# What makes a nanobody bind a Deinococcus DUF11 domain-containing protein?

Target, a DUF11 domain-containing protein from Deinococcus: MARARVVRAFYLESRNAWAVEIDDLEGIVRAGQQATFTVAADNIGPYLILGVEFSDHLPERTSTVALMVQASRKRGLDRFIGGTVETTDPL

Starting design, a nanobody, numbered sequentially along the chain: EVQLVESGGGLVQPGGSLRLSCVGSGRTSSILAMGWYRQAPGQEPEFLARIMNSGDATYADSVKGRFTISRDLAKSTVYLQMDYLKPEDTAVYYCNAYDNRLREFAWGQGTQVTVSS

In silico complex, binder last:
Amino acid sequence: MARARVVRAFYLESRNAWAVEIDDLEGIVRAGQQATFTVAADNIGPYLILGVEFSDHLPERTSTVALMVQASRKRGLDRFIGGTVETTDPL
Amino acid sequence: EVQLVESGGGLVQPGGSLRLSCVGSGRTSSILAMGWYRQAPGQEPEFLARIMNSGDATYADSVKGRFTISRDLAKSTVYLQMDYLKPEDTAVYYCNAYDNRLREFAWGQGTQVTVSS
Repeated sequence: MARARVVRAFYLESRNAWAVEIDDLEGIVRAGQQATFTVAADNIGPYLILGVEFSDHLPERTSTVALMVQASRKRGLDRFIGGTVETTDPL
Repeated sequence: EVQLVESGGGLVQPGGSLRLSCVGSGRTSSILAMGWYRQAPGQEPEFLARIMNSGDATYADSVKGRFTISRDLAKSTVYLQMDYLKPEDTAVYYCNAYDNRLREFAWGQGTQVTVSS
């Protein structure tokens, strides 16, 4: 189980998935977990996590980390920026 | 706040092997991943391998099949096993740790690997 803050979210047409950038991670995330999103009174999920991806910016010594989340564009995960994502094991 | 010390570099002939070690100390509670990078003079750093706090490992295509990242949790140590070394693997090798709260890396001081006939 893990919890993190949603920083950005983008739908990637070619992968039929959302890239959900996170920070303030507590716990362990991995492919195969399920993600549930919460902002204010809104709650949506669960959705399969396809993977965890890094985008490094080495001169600045920074990176972004994204959950690849299996959900259609219609689910509008960008509404959850500033909210939280919680992850659970499927069993 | 995390200190990282690399070791295991040296001079090796083409086709040889080396095992690098990276010992971590300090505050590690927010470390999502540890990894290995290398930098040759005048070049940008190159990602080699990363191991997540889950244990999942990822490799750059350039080293896949030749390099293996592993960890020993009891020793707070991450390793890079490098096989079938080539002259183009000559570089300073750095260990780093990624802190997701800060969204930045902590870096070691590096260890030189030289592959020369």

Every effect below rests on how a structure prediction model rates the interface, so structures and outcomes alike are computed, not measured.

## 1. S54→L and F105→I

Q: Give a verdict on S54→L in CDR2 with F105→I in CDR3: tighter, looser, or same predicted binding?

A: Much looser, by prediction. In the starting design, the binder's S54 touches the target's R30, while F105 sits against the target's D56, R61, T62 and S63 and shares a backbone-to-backbone H-bond with R61. The mutant gives no reliable pose, so its new contacts can't be read, nor can the blame be divided. The starting design remains the best design so far.

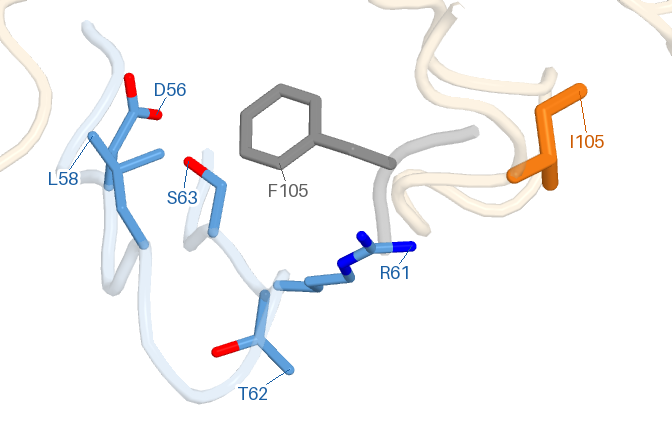
F105→I, laid onto the earlier design's pose, near the target's D56, L58, R61, T62 and S63 (old side chain gray, new one orange, target blue). In every panel, a dashed line is a polar contact in that particular model; the text follows the consensus of the predictions, so the two can differ.

## 2. N53→W and S54→V

Q: Is the mutant with N53→W and S54→V, neighbours in CDR2, predicted to be a poorer binder of the target than the best design so far?

A: Yes, a far poorer binder in the model. The binder's N53 only brushes the target's G27 and I28, and S54 rests on R30. With tryptophan and valine there, the prediction settles on no dependable pose. Two bulkier, less polar side chains may suit this spot badly, but the pair can't show which one matters. Neither mutation is kept.

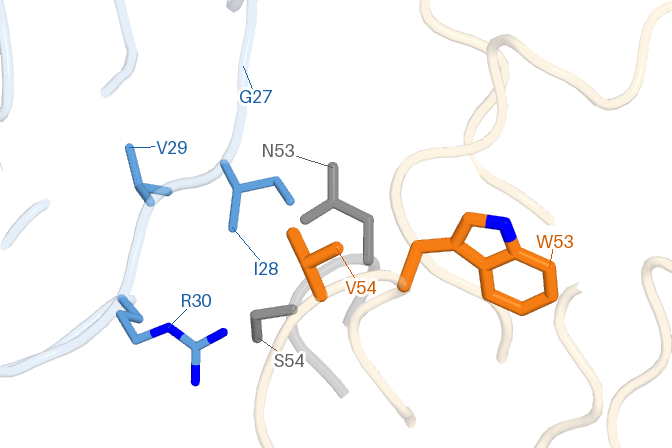
N53→W and S54→V, laid onto the earlier design's pose, near the target's G27, I28, V29 and R30.

## 3. N100→R

Q: When comparing with the best design so far, could you kindly tell me if the N100→R mutant, changed in CDR3, has improved predicted binding to the target?

A: Yes, predicted binding has improved. The binder's N100 touches D23 and L25 and H-bonds to the backbone of D24 and L25. R100 gives those up for an H-bond to the backbone of G27. Elsewhere, the binder's D56 gains an H-bond to the backbone of A31, and R103 loses its salt bridge with E21. This stretch of the target is acidic (D23, D24, E26), so a positive charge probably suits it. N100→R is carried forward.

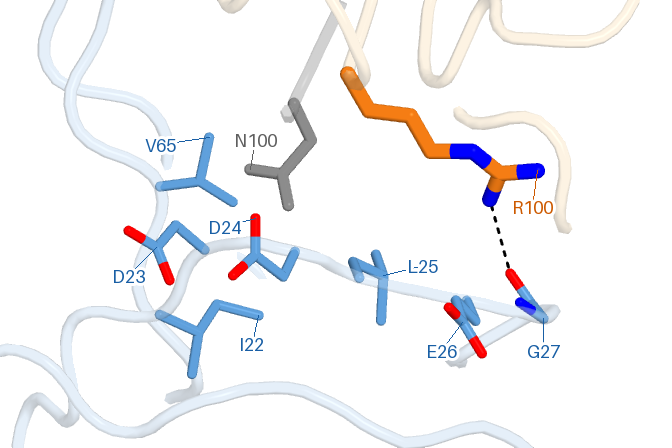
N100→R near the target's I22, D23, D24, L25, E26, G27 and V65.

## 4. A33→V and S54→G

Q: I would like to ask, if you don't mind, whether A33→V in CDR1 with S54→G in CDR2 is bad news for the predicted binding of the binder.

A: Yes, it's very bad news in the model. V33 still touches the target's F54, as A33 does. G54 loses the backbone H-bond that S54 makes to R30 and only grazes the I28 to R30 loop. Further off, the binder's L32 leaves L25, and Y37 loses its H-bond to the target's D56 and its contact with L58. Those losses fit the result, though either mutation could be behind them. The N100→R design stays in place.

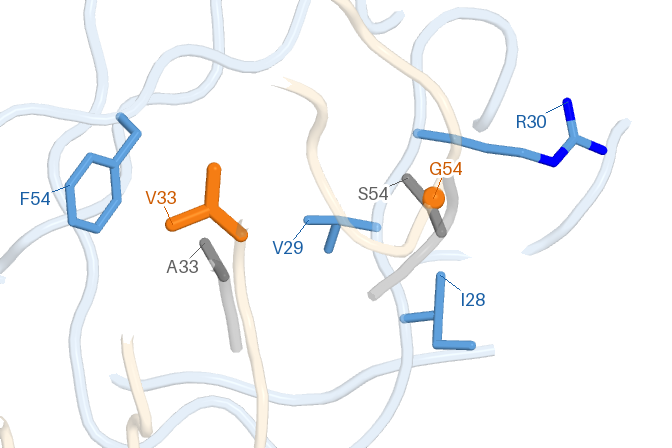
A33→V and S54→G near the target's I28, V29, R30 and F54.

## 5. L102→T and F105→L

Q: Comment on whether L102→T with F105→L, both in CDR3, favours or disfavours predicted binding to the target.

A: It is predicted to favour binding. Position 102 has no steady contact with the target before or after. L105 keeps everything F105 had: D56, R61, T62 and S63 on the target, plus the backbone H-bond with R61. Nearby, the binder's R103 gains a backbone H-bond with S63 and is no longer crowded by the target's R5, which is also positive. That easing of repulsion may help, but the two mutations can't be separated. Both are carried forward.

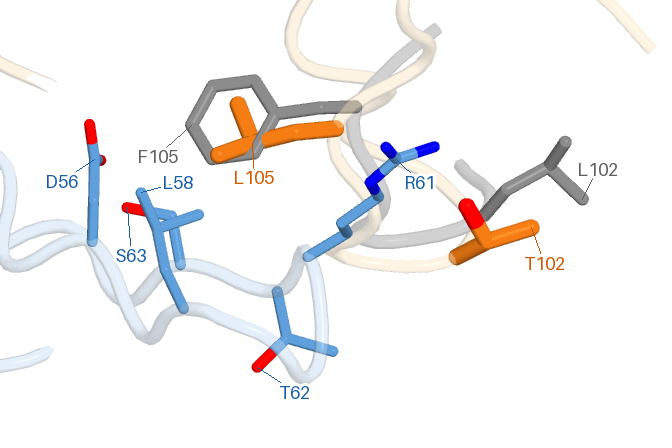
L102→T and F105→L near the target's D56, L58, R61, T62 and S63.

## 6. S54→N and D56→R

Q: Give a verdict on S54→N with D56→R, both in CDR2: tighter, looser, or same predicted binding?

A: Much looser, as modelled. Before the change, the binder's S54 and D56 both sit against the target's R30, S54 with a backbone H-bond as well. The mutant yields no trustworthy pose. Swapping the binder's negative D56 for a positive arginine beside R30 probably invites repulsion, though S54→N may share the blame. The best design so far is unchanged.

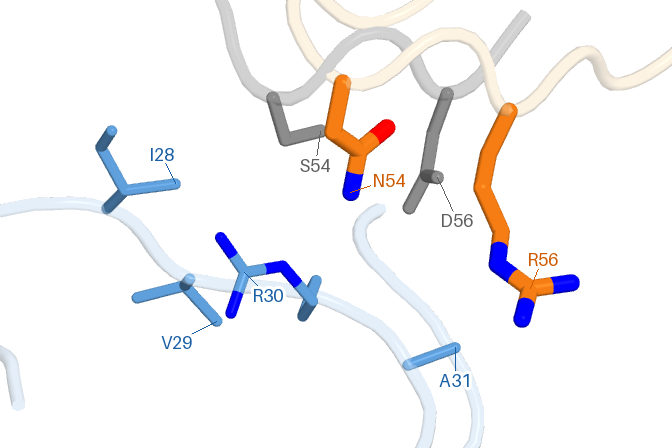
S54→N and D56→R near the target's I28, V29, R30 and A31.

## 7. A33→Y and R100→H

Q: Is the mutant with A33→Y in CDR1 and R100→H in CDR3 predicted to be a poorer binder of the target than the best design so far?

A: Yes, a far poorer one by prediction, despite some gains. Y33 keeps its contact with the target's F54 and adds H-bonds to D56 and S63, while H100 H-bonds to the backbone of L25. But the binder's Y37 leaves L58, Y98 leaves F54, and R103 loses its backbone H-bond with S63. The new H-bonds seem to cost the surrounding interface more than they return. Both mutations are dropped.

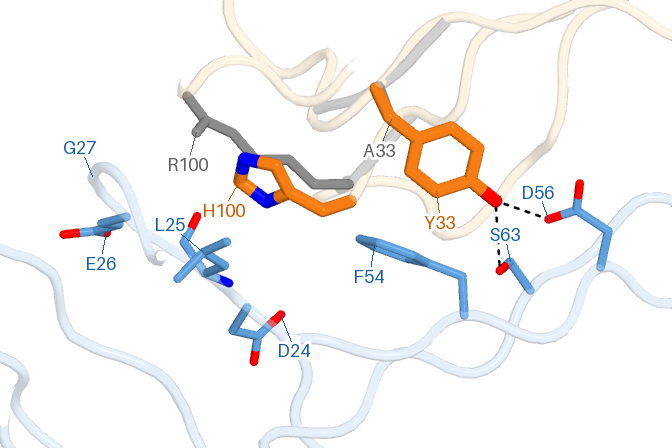
A33→Y and R100→H near the target's D24, L25, E26, G27, F54, D56 and S63.

## 8. D56→Y and L105→F

Q: When comparing with the best design so far, could you kindly tell me if the mutant with D56→Y in CDR2 and L105→F in CDR3 has improved predicted binding to the target?

A: No, predicted binding has declined sharply. The binder's D56 sits by the target's R30, and L105 lies on D56, R61, T62 and S63. The mutant has no pose worth reading. Phenylalanine at 105 was tolerated in the starting design, so losing the negative charge next to R30 is a reasonable suspect, though not an isolated one. The design with L105 stands.

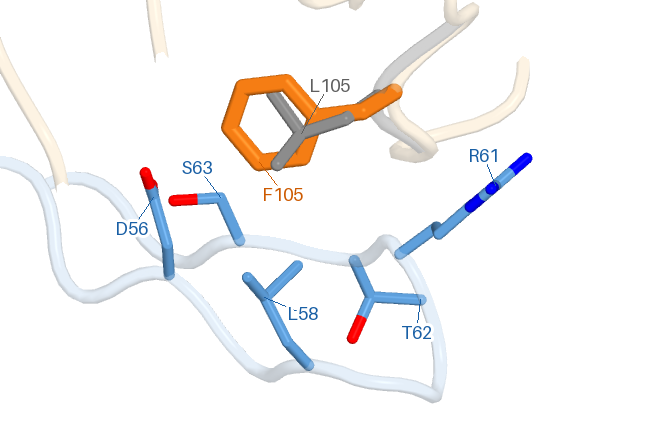
L105→F, laid onto the earlier design's pose, near the target's D56, L58, R61, T62 and S63.

## 9. L32→I and R103→P

Q: I would like to ask, if you don't mind, whether L32→I in CDR1 with R103→P in CDR3 is bad news for the predicted binding of the binder.

A: No, it's good news, by prediction. I32 keeps the target's L25 and F54 but lets go of V65. P103 gives up R103's salt bridge with D23 yet holds the backbone H-bond with S63. Meanwhile the binder's Y98 gains an H-bond to the target's D56, and R100 gains a backbone H-bond with D24. These gains may outweigh the lost salt bridge, but neither mutation can claim the credit alone. Both are carried forward.

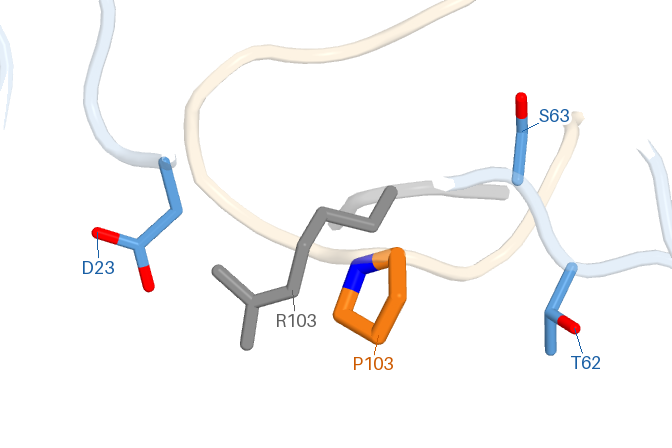
R103→P near the target's D23, T62 and S63.

## 10. D56→Q and L105→I

Q: Comment on whether D56→Q in CDR2 with L105→I in CDR3 favours or disfavours predicted binding to the target.

A: It does neither; predicted binding is about the same. The binder's D56 now makes only slight contact with R30, whereas Q56 H-bonds to the backbone of the target's V52. I105 keeps the backbone H-bond with R61 and the contacts with R61 and T62, adding D56 and S63. Leucine and isoleucine are similar in size and greasiness, which fits the even result. The best design so far keeps D56 and L105.

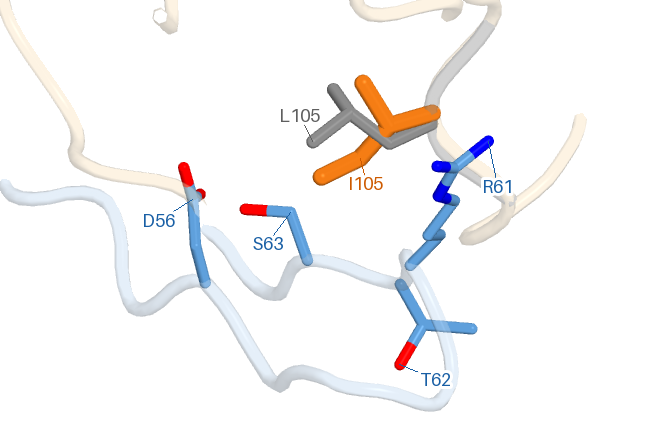
L105→I near the target's D56, R61, T62 and S63.

## 11. R50→L

Q: Give a verdict on R50→L in CDR2: tighter, looser, or same predicted binding?

A: Much looser in the model. The binder's R50 rests on the target's F54 and forms a salt bridge with D56. With L50, the prediction finds no convincing pose. Leucine has no charge to pair with D56, which is the likely cause, and here a single mutation bears the whole effect. R50 stays.

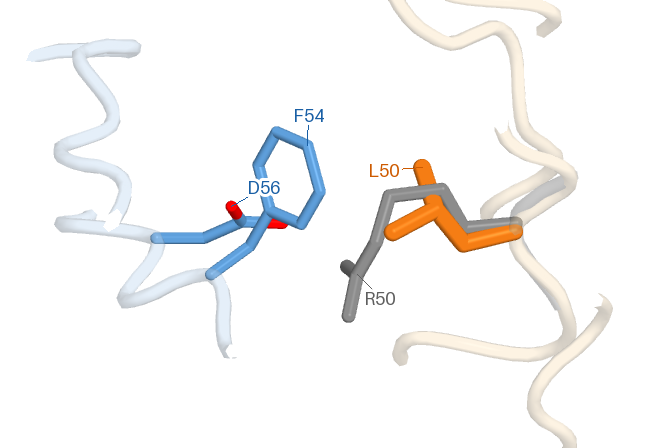
R50→L, laid onto the earlier design's pose, near the target's F54 and D56.

## 12. N53→Q

Q: Is the N53→Q mutant, changed in CDR2, predicted to be a poorer binder of the target than the best design so far?

A: Yes, a poorer binder by prediction, though not drastically so. N53 has only a light contact with the target's I28, and Q53 is much the same, reaching G27 too. The visible loss is elsewhere: the binder's R100 no longer sits closely against D24 and E26. The longer side chain may disturb that neighbouring region, but the contacts don't show how. N53 is retained.

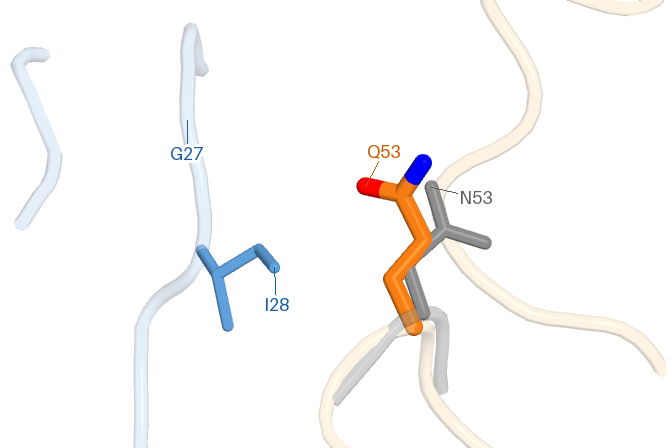
N53→Q near the target's G27 and I28.

## 13. M52→I and R100→I

Q: When comparing with the best design so far, could you kindly tell me if the mutant with M52→I in CDR2 and R100→I in CDR3 has improved predicted binding to the target?

A: No, predicted binding has declined greatly. I52 keeps M52's contacts with the target's V52 and F54. R100 has salt bridges with D24 and E26 and a backbone H-bond with D24; I100 loses all of these and rests on D23 and L25. The binder's Y98 also lets go of the target's D56. An uncharged side chain among acidic residues is the likelier weakness, but the pair leaves some doubt. Neither mutation is kept.

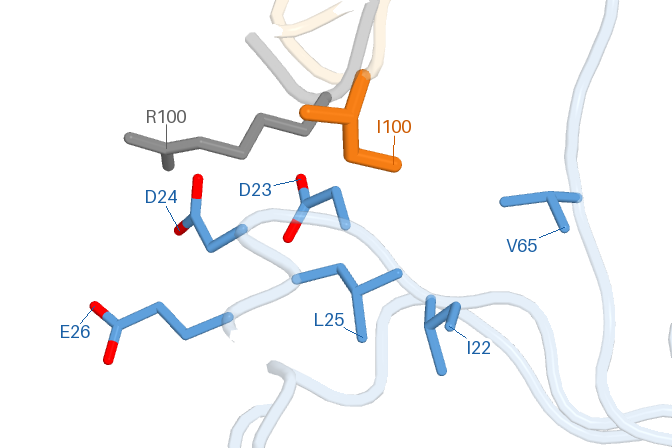
R100→I near the target's I22, D23, D24, L25, E26 and V65.

## 14. D56→A and P103→L

Q: I would like to ask, if you don't mind, whether D56→A in CDR2 with P103→L in CDR3 is bad news for the predicted binding of the binder.

A: Yes, it's very bad news, as computed. The binder's D56 has little contact with R30, and A56 has none that lasts. P103 holds a backbone H-bond with the target's S63; L103 loses it, merely skimming R61, T62 and S63. That lost H-bond may matter most, though D56→A is not cleared. The best design so far keeps D56 and P103.

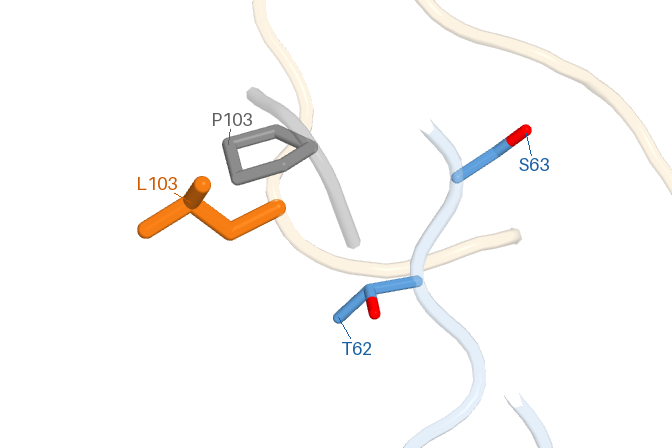
P103→L near the target's T62 and S63.

## 15. A33→Y and P103→S

Q: Comment on whether A33→Y in CDR1 with P103→S in CDR3 favours or disfavours predicted binding to the target.

A: It strongly disfavours binding, according to the model. The binder's A33 touches the target's F54, and P103 keeps its backbone H-bond with S63. No believable pose emerges for the mutant, so the fate of both contacts is unknown. Tyrosine is far larger than alanine and may not fit, but serine at 103 could also contribute. Both changes are discarded.

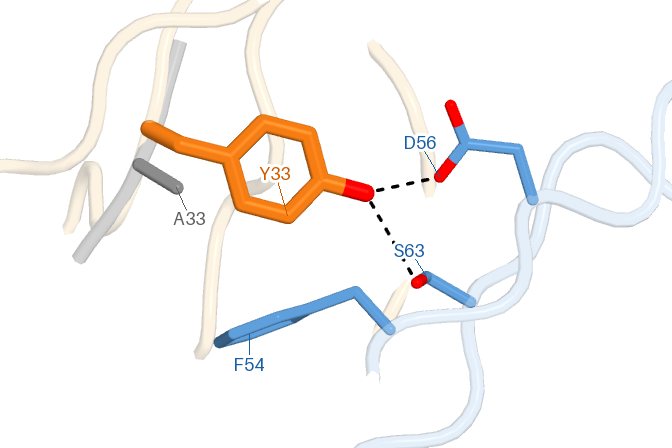
A33→Y near the target's F54, D56 and S63.

## 16. S54→A and R100→L

Q: Give a verdict on S54→A in CDR2 with R100→L in CDR3: tighter, looser, or same predicted binding?

A: Much looser, by prediction. A54 has a weaker contact with the target's R30 than S54 does. L100 keeps L25 but forfeits the salt bridges with D24 and E26 and the backbone H-bond with D24. Losing the positive charge probably hurts here, with S54→A a possible accomplice. S54 and R100 remain.

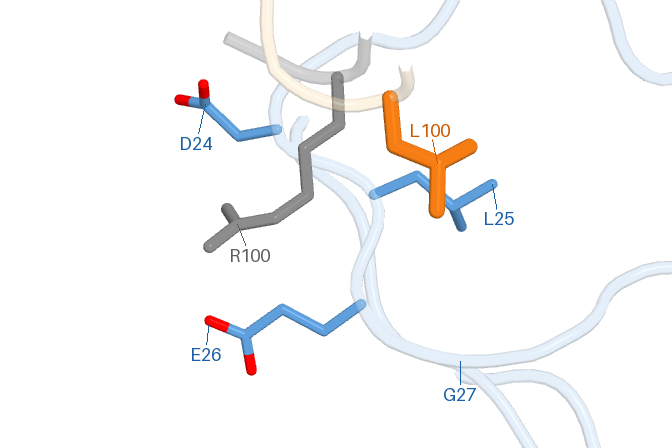
R100→L near the target's D24, L25, E26 and G27.

## 17. Y98→N and P103→S

Q: Is the mutant with Y98→N and P103→S, both in CDR3, predicted to be a poorer binder of the target than the best design so far?

A: Yes, a far poorer binder in the model. Y98 sits on the target's F54, D56 and S63 and H-bonds to D56. N98 keeps F54 and H-bonds to S63 instead, while S103 preserves the backbone H-bond with S63. The binder's R100 also loses its salt bridge with D24. Asparagine lacks tyrosine's aromatic ring, a plausible handicap beside F54, but the mutations came together. Y98 and P103 stay.

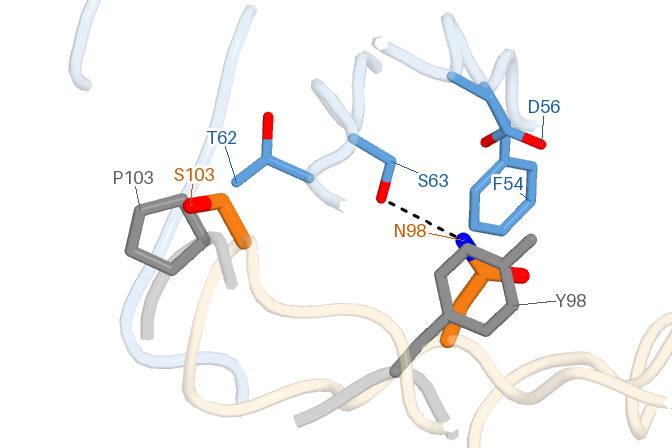
Y98→N and P103→S near the target's F54, D56, T62 and S63.

## 18. A33→G and R100→I

Q: When comparing with the best design so far, could you kindly tell me if the mutant with A33→G in CDR1 and R100→I in CDR3 has improved predicted binding to the target?

A: No, predicted binding has declined by a wide margin. G33 has no lasting contact with the target, so A33's touch on F54 is gone. I100 lies on I22, D23 and L25, without R100's salt bridges to D24 and E26. Both losses fit the decline, and nothing here weighs one against the other. The best design so far is untouched.

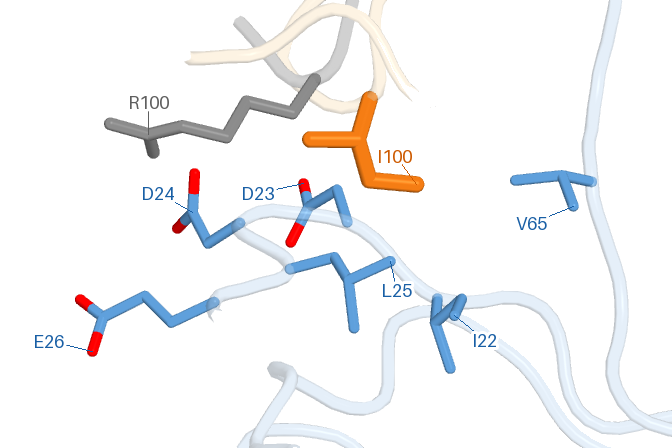
R100→I near the target's I22, D23, D24, L25, E26 and V65.

## 19. A33→L

Q: I would like to ask, if you don't mind, whether A33→L in CDR1 is bad news for the predicted binding of the binder.

A: Yes, it's very bad news in the model. The binder's A33 sits against the target's F54, and with L33 no pose can be relied on. Leucine is greasy like alanine but larger, so size is the likely problem. This mutation stands alone, so the predicted loss is its own. A33 is kept.

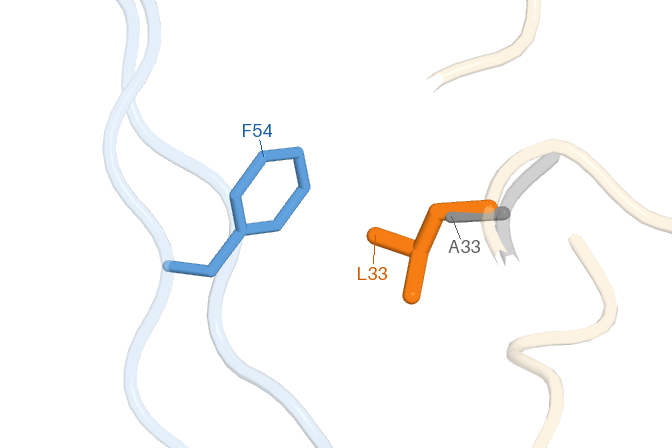
A33→L near the target's F54.

## The best design overall

The best design overall is mutant 9, which carries N100→R, L102→T, F105→L, L32→I and R103→P. It is predicted to bind far better than the starting design.

Final design: EVQLVESGGGLVQPGGSLRLSCVGSGRTSSIIAMGWYRQAPGQEPEFLARIMNSGDATYADSVKGRFTISRDLAKSTVYLQMDYLKPEDTAVYYCNAYDRRTPELAWGQGTQVTVSS

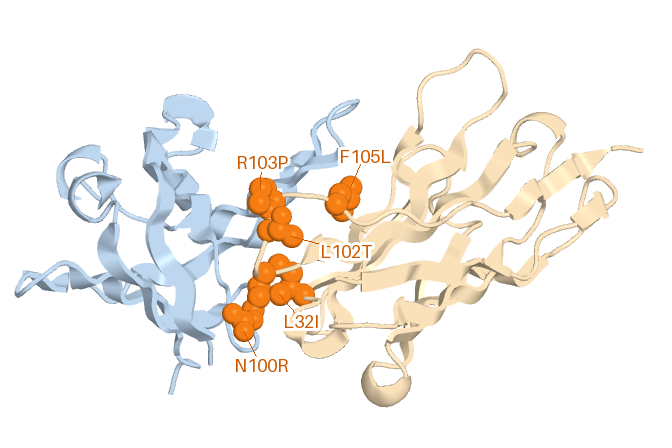
The whole final complex, with the target pale blue, the binder pale orange and the side chains that differ from the start as orange spheres.

## What this target wants from a binder

The predictions favor a binder that meets the target's F54 and D56 with a snug, mixed surface. R50 should stay positive, to pair with the target's D56; leucine alone was predicted to fail there. Position 33 favors small alanine against F54: leucine alone did badly, and valine, tyrosine and glycine all did so in pairs. Y98 looks valuable for its ring and its H-bond to D56, though its only replacement was tested alongside another mutation.

Around the acidic D24 and E26, the predictions favor arginine at 100. It improved on asparagine by itself, while histidine, isoleucine and leucine all appeared in failing pairs. At 105, a greasy side chain beside R61 and T62 is favored; leucine is in the best design, and isoleucine held level in one pair. At 103, proline with its backbone H-bond to S63 is a sound choice, though serine kept that H-bond in one failing pair.

Near R30 and the loop before it, the advice is to leave S54 and N53 alone. Every mutation tried at 54 came in a failing pair, and N53→Q was worse by itself. At the binder's position 56, avoid arginine, tyrosine and alanine, with the caution that each was paired; glutamine was tolerated. Above all, avoid bulk at 33 and the loss of positive charge at 50, the clearest warnings because each was seen in a mutant with a single mutation.